Side-chain replacements in a nanobody against a Desulfofustis SRPBCC domain-containing protein

The surface covered by the binder is a patch of helix and neighbouring loop on an SRPBCC domain-containing protein from Desulfofustis sp. Nothing is measured in a laboratory: structures and outcomes alike are computed predictions.

Target sequence: MIKEFTLTLPLGLEQSYELVRKSGDQIMSWGAHRVTPEDYYLEWKQSFWSLSGTTLISVTLVAMSEGETKVTAMIHKPMQLFDPVGICYRVFSKLEKSIQKNLSQLGS

Starting nanobody (VHH): QVQLVESGGGLVQAGGSLRLSCAASERLSSNYRMGWFRQAPGKEREFVAAISLFLGTTDYADSVKGRFTISRDNNKNTISLQMNSLKPEDTAVYYCAAGKSGRRYREPESYDHWGQGTQVTVSS

Modelled complex:
Amino acid sequence: MIKEFTLTLPLGLEQSYELVRKSGDQIMSWGAHRVTPEDYYLEWKQSFWSLSGTTLISVTLVAMSEGETKVTAMIHKPMQLFDPVGICYRVFSKLEKSIQKNLSQLGS
Amino acid sequence: QVQLVESGGGLVQAGGSLRLSCAASERLSSNYRMGWFRQAPGKEREFVAAISLFLGTTDYADSVKGRFTISRDNNKNTISLQMNSLKPEDTAVYYCAAGKSGRRYREPESYDHWGQGTQVTVSS
Repeated sequence: MIKEFTLTLPLGLEQSYELVRKSGDQIMSWGAHRVTPEDYYLEWKQSFWSLSGTTLISVTLVAMSEGETKVTAMIHKPMQLFDPVGICYRVFSKLEKSIQKNLSQLGS
Repeated sequence: QVQLVESGGGLVQAGGSLRLSCAASERLSSNYRMGWFRQAPGKEREFVAAISLFLGTTDYADSVKGRFTISRDNNKNTISLQMNSLKPEDTAVYYCAAGKSGRRYREPESYDHWGQGTQVTVSS
């Protein structure tokens, strides 16, 4: 099962990439899985130890305009057909909250 | 034009430490990355370490991980390279660099500004 979520950052592509990487790396249950420097692509794996199994989080960043970046998160649960408790949304929400916290700290 | 000036090079025995500094002539914007490269005689210039001026994210060449630490001075136009557990193979001219290098910051061609270099010599 794959669920897609999007958000827009008021930052250029390079700064958005650094912010999102920091934000995901700060999530305790997430291990870095792969970083592809040339593709503006990030991957994490949520703990295999959980009863819900392994969740893969992949993020792609694309510039929309100068100072504006689209962030597309793909939440992947390969062993499930559907998500009756909204696990994919909850996984994305962890990333979104981390991003918003770090983004708000730039404005201080 | 931005000018970069390195300092702190010298002669040190193996196992010793040195701290390099690089001062920029003016404040660089947060979309810059600064870094250190080195070049030994007869070798190509190689990446040592880099730091983002946005969030301070660092990266290191494998050969220096755990021994070298790049840092920046808050509110200053200066970065530093703390070099510990030095080895003879660390002998080189060390160059400070700055640029809007994106994710190809390990490549020297991605940097627009370079210092004149400072010699580090590690004797056995």

Numbering runs sequentially along each chain rather than by an antibody scheme. Residues belong to the binder unless marked as the target's. Each design is built on, and compared with, the incumbent, the best design so far.

The first design combines S30->G in CDR1 with G102->S in CDR3. S30 hydrogen-bonds to target Q15, and G102 grazes target E14. With both replacements applied, predicted binding is maintained, and the incumbent stays. Glycine gives up the hydrogen bond and S102 adds nothing, so the bond to target Q15 appears dispensable here.

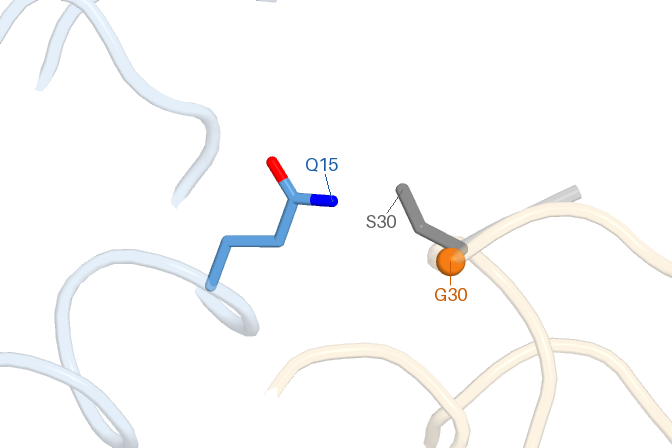
S30->G beside target Q15, with the old side chain in gray, the new in orange and target residues in blue. Each close-up shows one of several predicted models, with close polar atoms joined by dashes; the text follows the consensus of the predictions, so the two can differ.

R103->F replaces a CDR3 arginine that lies against target Y17, P37, E38 and Y40 and hydrogen-bonds to the backbone of target T36, P37 and E38. Predicted affinity is essentially unchanged, and the replacement is not kept. The ring still rests on target P37 and E38, but arginine's hydrogen bonds disappear, as does a backbone bond from T57 to target E18. Nonpolar contact with this loop may be enough to compensate.

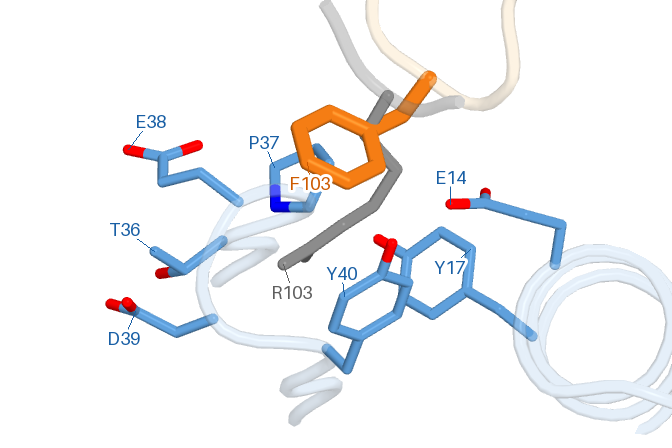
R103->F with the target loop from T36 to Y40.

The next design joins S30->N, G56->R, G102->S and R103->Y. Besides the contacts already described, it alters a CDR2 glycine that brushes target E18. The computed outcome is a loss. Y103 lies on target P37, E38 and Y40, and R33 gains a salt bridge to target E18, but R56 finds no lasting partner. F54 loses its contact with target E18, and L55 and T57 their backbone bonds to it. This loosening of CDR2 is a plausible cause, though no single replacement can be blamed.

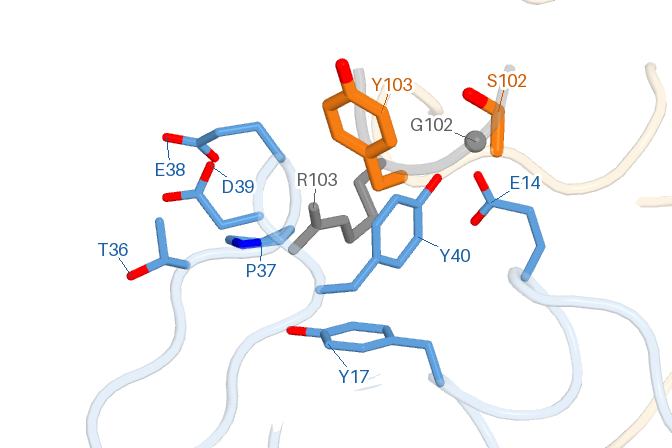
R103->Y and G102->S near target E14, Y17 and T36 to Y40.

S30->D, N31->R, L55->Y and G102->H are made together. N31 lightly touches target Q15, while L55 in CDR2 rests on target E18 and L19 and bonds to the former through its backbone. Binding is expected to be greatly reduced. The binder has no reliable placement, so new contacts cannot be read and the cause remains unresolved.

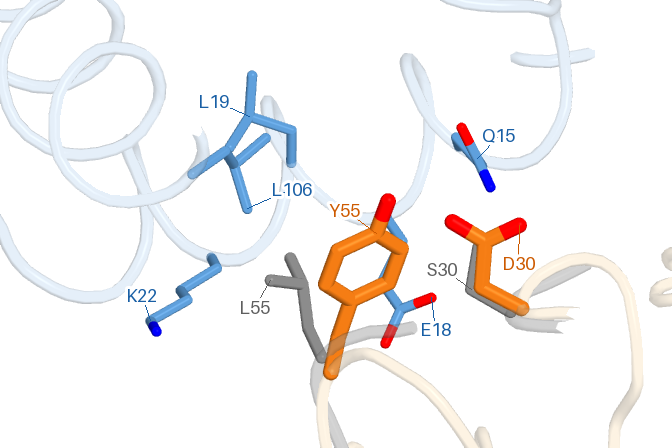
L55->Y and S30->D, laid onto the earlier pose, near target Q15, E18 and L19.

Another design combines S52->G, F54->L, T57->L and S101->Y. S52 and T57 hydrogen-bond to target E18, F54 sits among target L11, Q15, E18 and L106, and S101 has no lasting contact. Predicted affinity decreases sharply, and the pose becomes uncertain. Removing hydroxyls around the glutamate while shrinking the aromatic side chain may strip CDR2 of too much support.

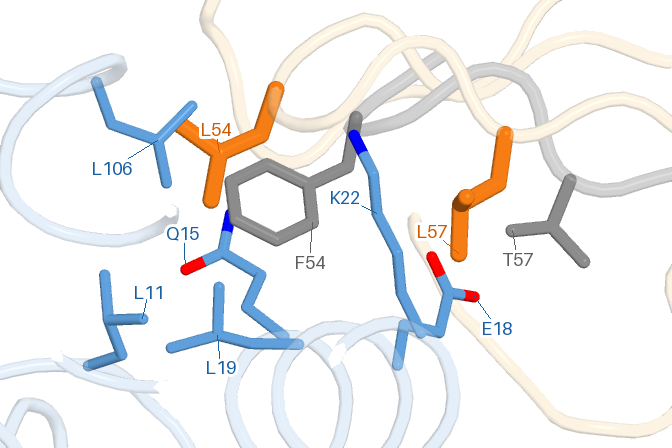
F54->L and T57->L among target L11, Q15, E18, L19 and L106.

L55->Y is next tested alone, at the leucine resting on target E18 and L19. The modelled outcome is a large loss, with no dependable pose. A longer, rigid ring with a polar tip probably fits poorly against the helix. This replacement could by itself account for the earlier combination that contained it.

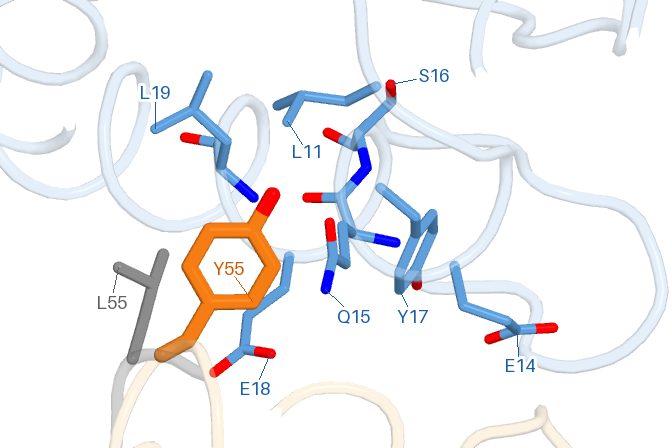
L55->Y, laid onto the earlier pose, beside target E18 and L19.

S30->N, S52->G, S101->N and E107->R change two serines that bond to target Q15 and E18, respectively, and two CDR3 residues without lasting contacts. Predicted binding is enhanced, and this design becomes the incumbent. The pose shifts. N30 keeps the bond to target Q15, N31 settles against the same residue, and R33 forms a salt bridge with target E14, while R103 leaves target P37. G52 and N101 touch the target only lightly, and R107 makes no lasting contact. The smaller residue at 52 may let the binder reseat, and reversing the charge at 107 may suit this acidic patch, but neither effect is isolated.

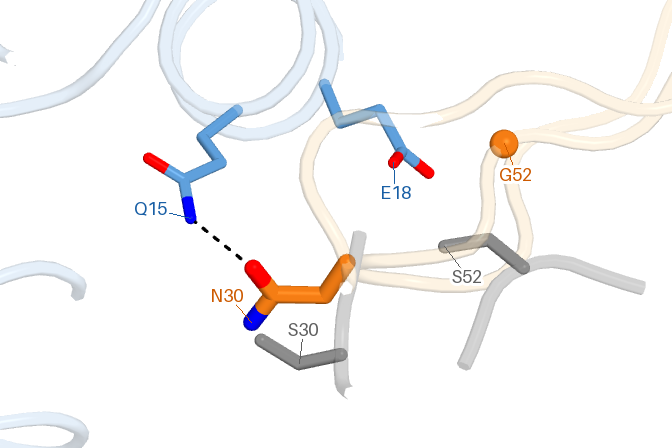
S30->N and S52->G with target Q15 and E18.

R33->Y replaces the CDR1 arginine now paired with target E14. Computed affinity increases, and the design becomes the incumbent. Y33 has no persistent target contact, but the pose shifts again: N31 moves from target Q15 to E14, N101 also meets target E14, and T57 reaches target K22. T58 loses a backbone bond to target R21, and Y105 leaves target Y40. The benefit seems indirect, since local contacts do not explain it.

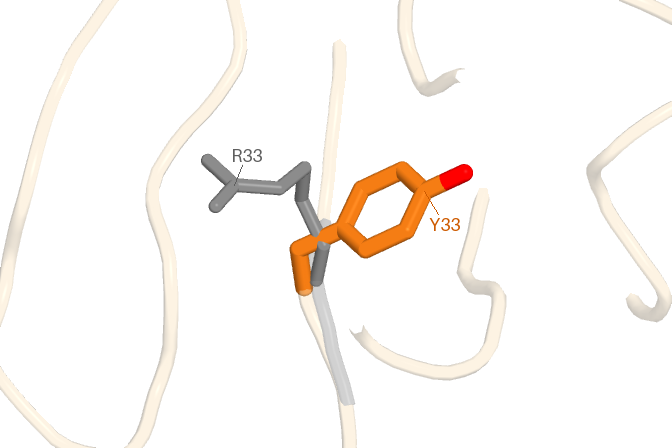
R33->Y, with the old binder laid onto the new pose and no target residue close enough to draw.

N31->R and D59->Q alter the asparagine against target E14 and a CDR2 aspartate salt-bridged to target R21. The predicted result is a heavy loss, with the binder's position unresolved. Glutamine cannot preserve the charge pair, and arginine may be too long for position 31 despite the nearby acid. Either could be responsible.

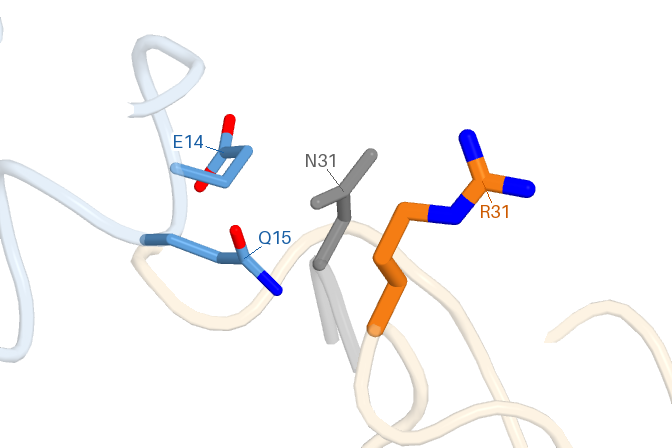
N31->R near target E14 and Q15.

N30->S restores the starting residue where asparagine bonds to target Q15. Binding is presumably maintained, and the incumbent retains N30. Serine makes the same hydrogen bond, suggesting that either small polar side chain serves.

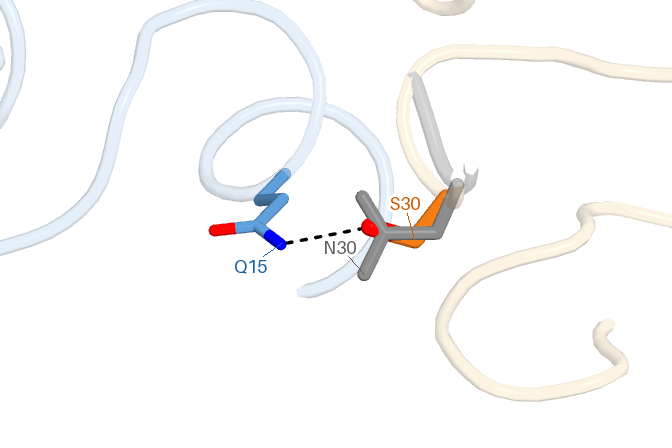
N30->S beside target Q15.

N101->Y and Y105->L both fall in CDR3. N101 lies against target E14, hydrogen-bonds to target E18 and bonds through its backbone to target Y40. Y105 lies along target R21 and hydrogen-bonds to it. Modelled affinity falls steeply, and no trustworthy pose emerges. Tyrosine may crowd position 101, while leucine offers the target arginine neither a ring nor a hydroxyl.

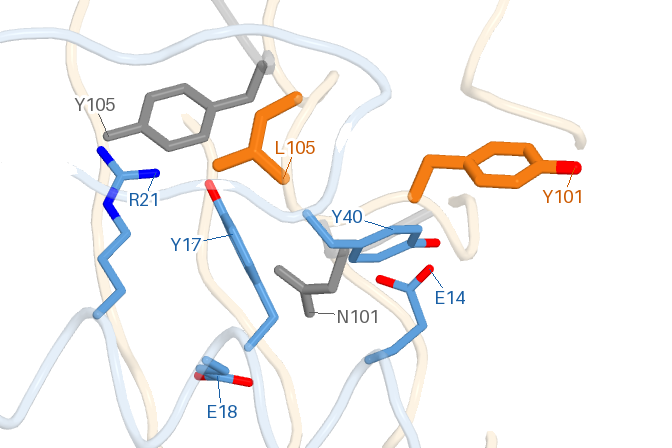
N101->Y and Y105->L with target E14, E18, R21 and Y40.

T57->G removes a side chain that touches target E18 and K22, at a position where both hydroxyl and backbone bond to target E18. The computed outcome is a large loss, leaving the pose undetermined. As a lone replacement, it shows that the prediction depends on this threonine, probably for its hydrogen bond, its close fit and the restraint it places on the loop.

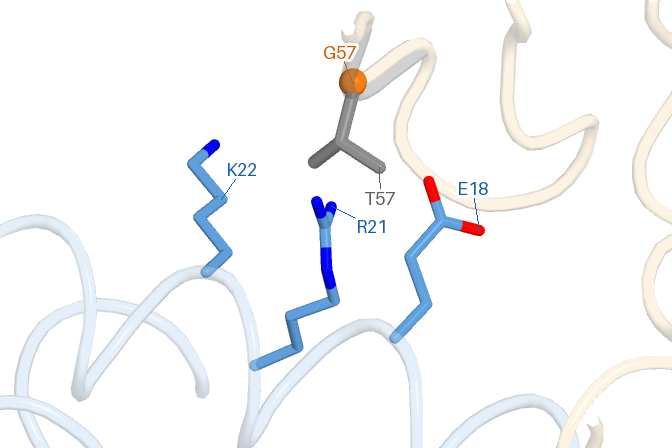
T57->G, laid onto the earlier pose, near target E18, R21 and K22.

N101->P replaces only the asparagine that contacts target E14, E18 and Y40. Binding is predicted to be much reduced. Proline merely skims target E14, and neighbouring G102 loses its backbone-to-backbone bond with target Y40, although T58 regains its bond to target R21. Proline lacks an amide hydrogen and restricts the backbone, which likely pulls this stretch of CDR3 out of register with the target loop.

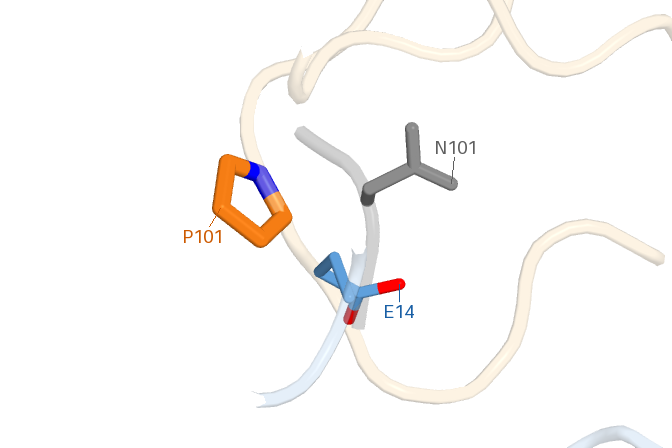
N101->P near target E14, with the old binder laid onto the new pose.

N31->D and G52->W change the residue against target E14 and the glycine just touching target E18. Expected affinity drops markedly, with no credible placement. Aspartate would face a like charge, and tryptophan probably needs more room than position 52 offers, but the two effects cannot be separated.

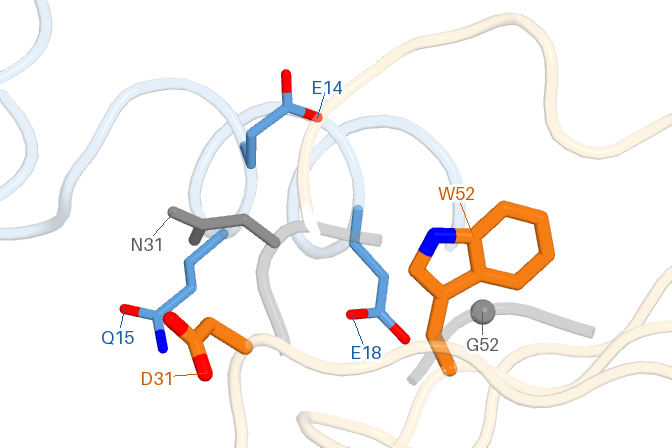
G52->W and N31->D near target E14, Q15 and E18.

L53->I, T57->N, G102->D and R104->L span CDR2 and CDR3. L53 grazes target E18, T57 bonds to it, and G102 pairs with the backbone of target Y40. R104 rests on target P37 and bonds to the backbone of target R34 and T36. The predicted outcome is a severe loss without a settled pose. Leucine cannot make arginine's hydrogen bonds, and the sensitive threonine is also gone, so several explanations fit.

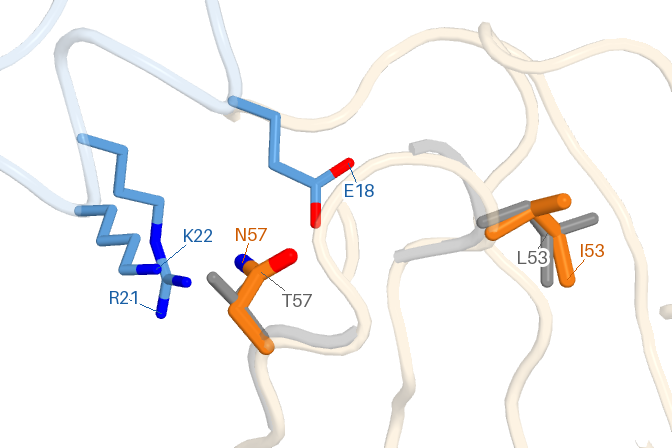
T57->N and L53->I, laid onto the earlier pose, with target E18, R21 and K22.

F54->R and G102->F replace the ring seated among target L11, Q15, E18 and L106 and the glycine paired with target Y40. Modelled binding is strongly reduced, and the binder cannot be placed with confidence. A charged group is likely unwelcome between the target leucines, and a ring at 102 may obstruct the close approach of the two backbones.

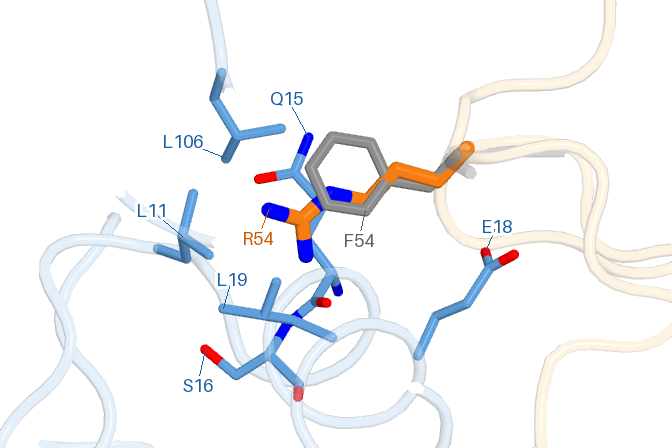
F54->R, laid onto the earlier pose, among target L11, Q15, E18 and L106.

G52->D, F54->M, N101->S and Y105->K alter three residues in contact with target E18 and the tyrosine on target R21. Computed affinity decreases greatly, and the pose is unreliable. The design would put an acid near the target glutamate and a base near the target arginine, while also removing the ring at 54. The individual contributions are unknown.

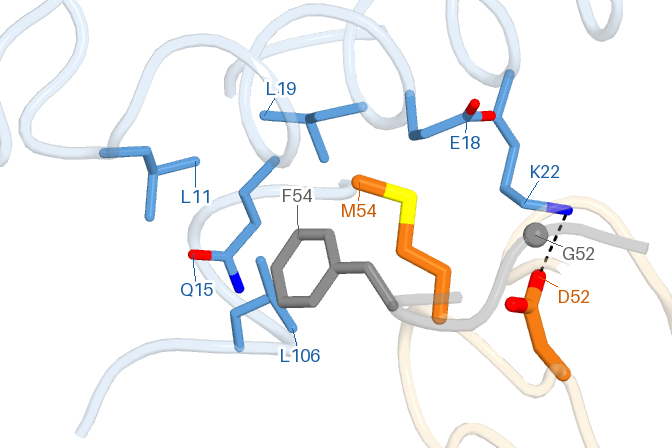
F54->M and G52->D near target L11, Q15, E18 and L106.

N30->L, N31->R, K100->S and G102->I affect the bond to target Q15, the firm and light contacts of N31 and K100 with target E14, and the backbone pairing with target Y40. The expected outcome is a major loss, with no well-defined complex. Bulk at 31 or 102 is a possible cause, as both positions are enlarged in other designs that fare as poorly.

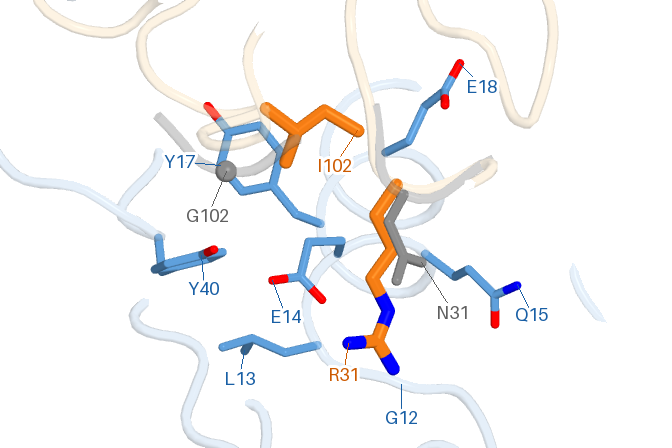
G102->I and N31->R, laid onto the earlier pose, near target E14, Q15 and Y40.

N101->S and R106->L replace the asparagine contacting target E14, E18 and Y40 and a CDR3 arginine with no lasting contact. Predicted binding is enhanced, and the design becomes the incumbent. S101 stays against target E14 without asparagine's hydrogen bonds, and the binder's L106 meets target R34. That arginine also gains a salt bridge from D59 and a bond from the backbone of framework Y60, while T58 bonds to target R21. Removing a positive charge may let target R34 approach, although the credit cannot be divided. Serine at 101 is evidently tolerated in this setting.

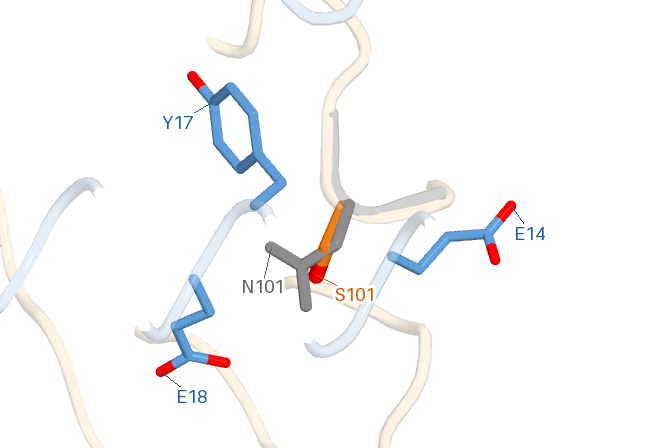
N101->S with target E14, Y17 and E18.

This last design is the best overall. It is predicted to bind far better than the start, with a confidently modelled interface, and carries S30->N, R33->Y, S52->G, R106->L and E107->R. Position 101 has returned to serine.

Final sequence: QVQLVESGGGLVQAGGSLRLSCAASERLSNNYYMGWFRQAPGKEREFVAAIGLFLGTTDYADSVKGRFTISRDNNKNTISLQMNSLKPEDTAVYYCAAGKSGRRYLRPESYDHWGQGTQVTVSS

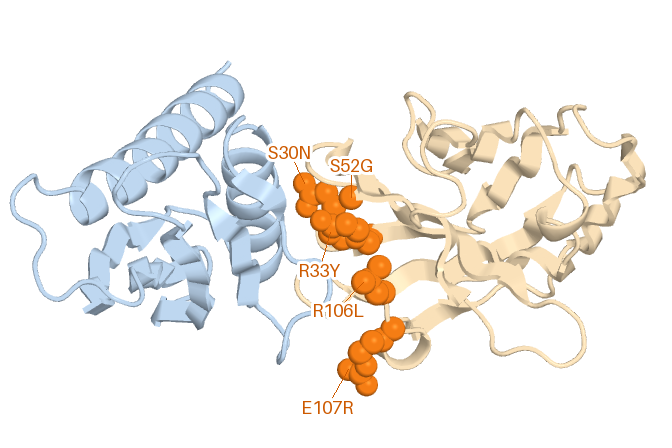
The final complex, with the target in pale blue, the binder in pale orange and side chains that differ from the start as orange spheres.

The predictions favor a binder whose CDR2 closes around target E18, with backbone hydrogen bonds from positions 54 to 57 and a threonine hydroxyl at 57. They favor leucine at 55 against target L19 and K22, and retain phenylalanine at 54 between target L11 and L106. Single replacements support positions 55 and 57, whereas the evidence for 54 comes from combinations.

Around this core, the favored design presents Y33 and Y105 to target R21, and the acids D59 and D62, together with the binder's L106, to target R34. G102 pairs with the backbone of target Y40, and R104 bonds to target P37 and forms a salt bridge with target D39. Small residues suit positions 52 and 101, and either serine or asparagine suits 30. The clearest things to avoid are tyrosine at 55, glycine at 57 and proline at 101. Less certainly, the predictions also disfavor bulk at 31, 52, 101 and 102, and like charges facing target E14, E18 or R21.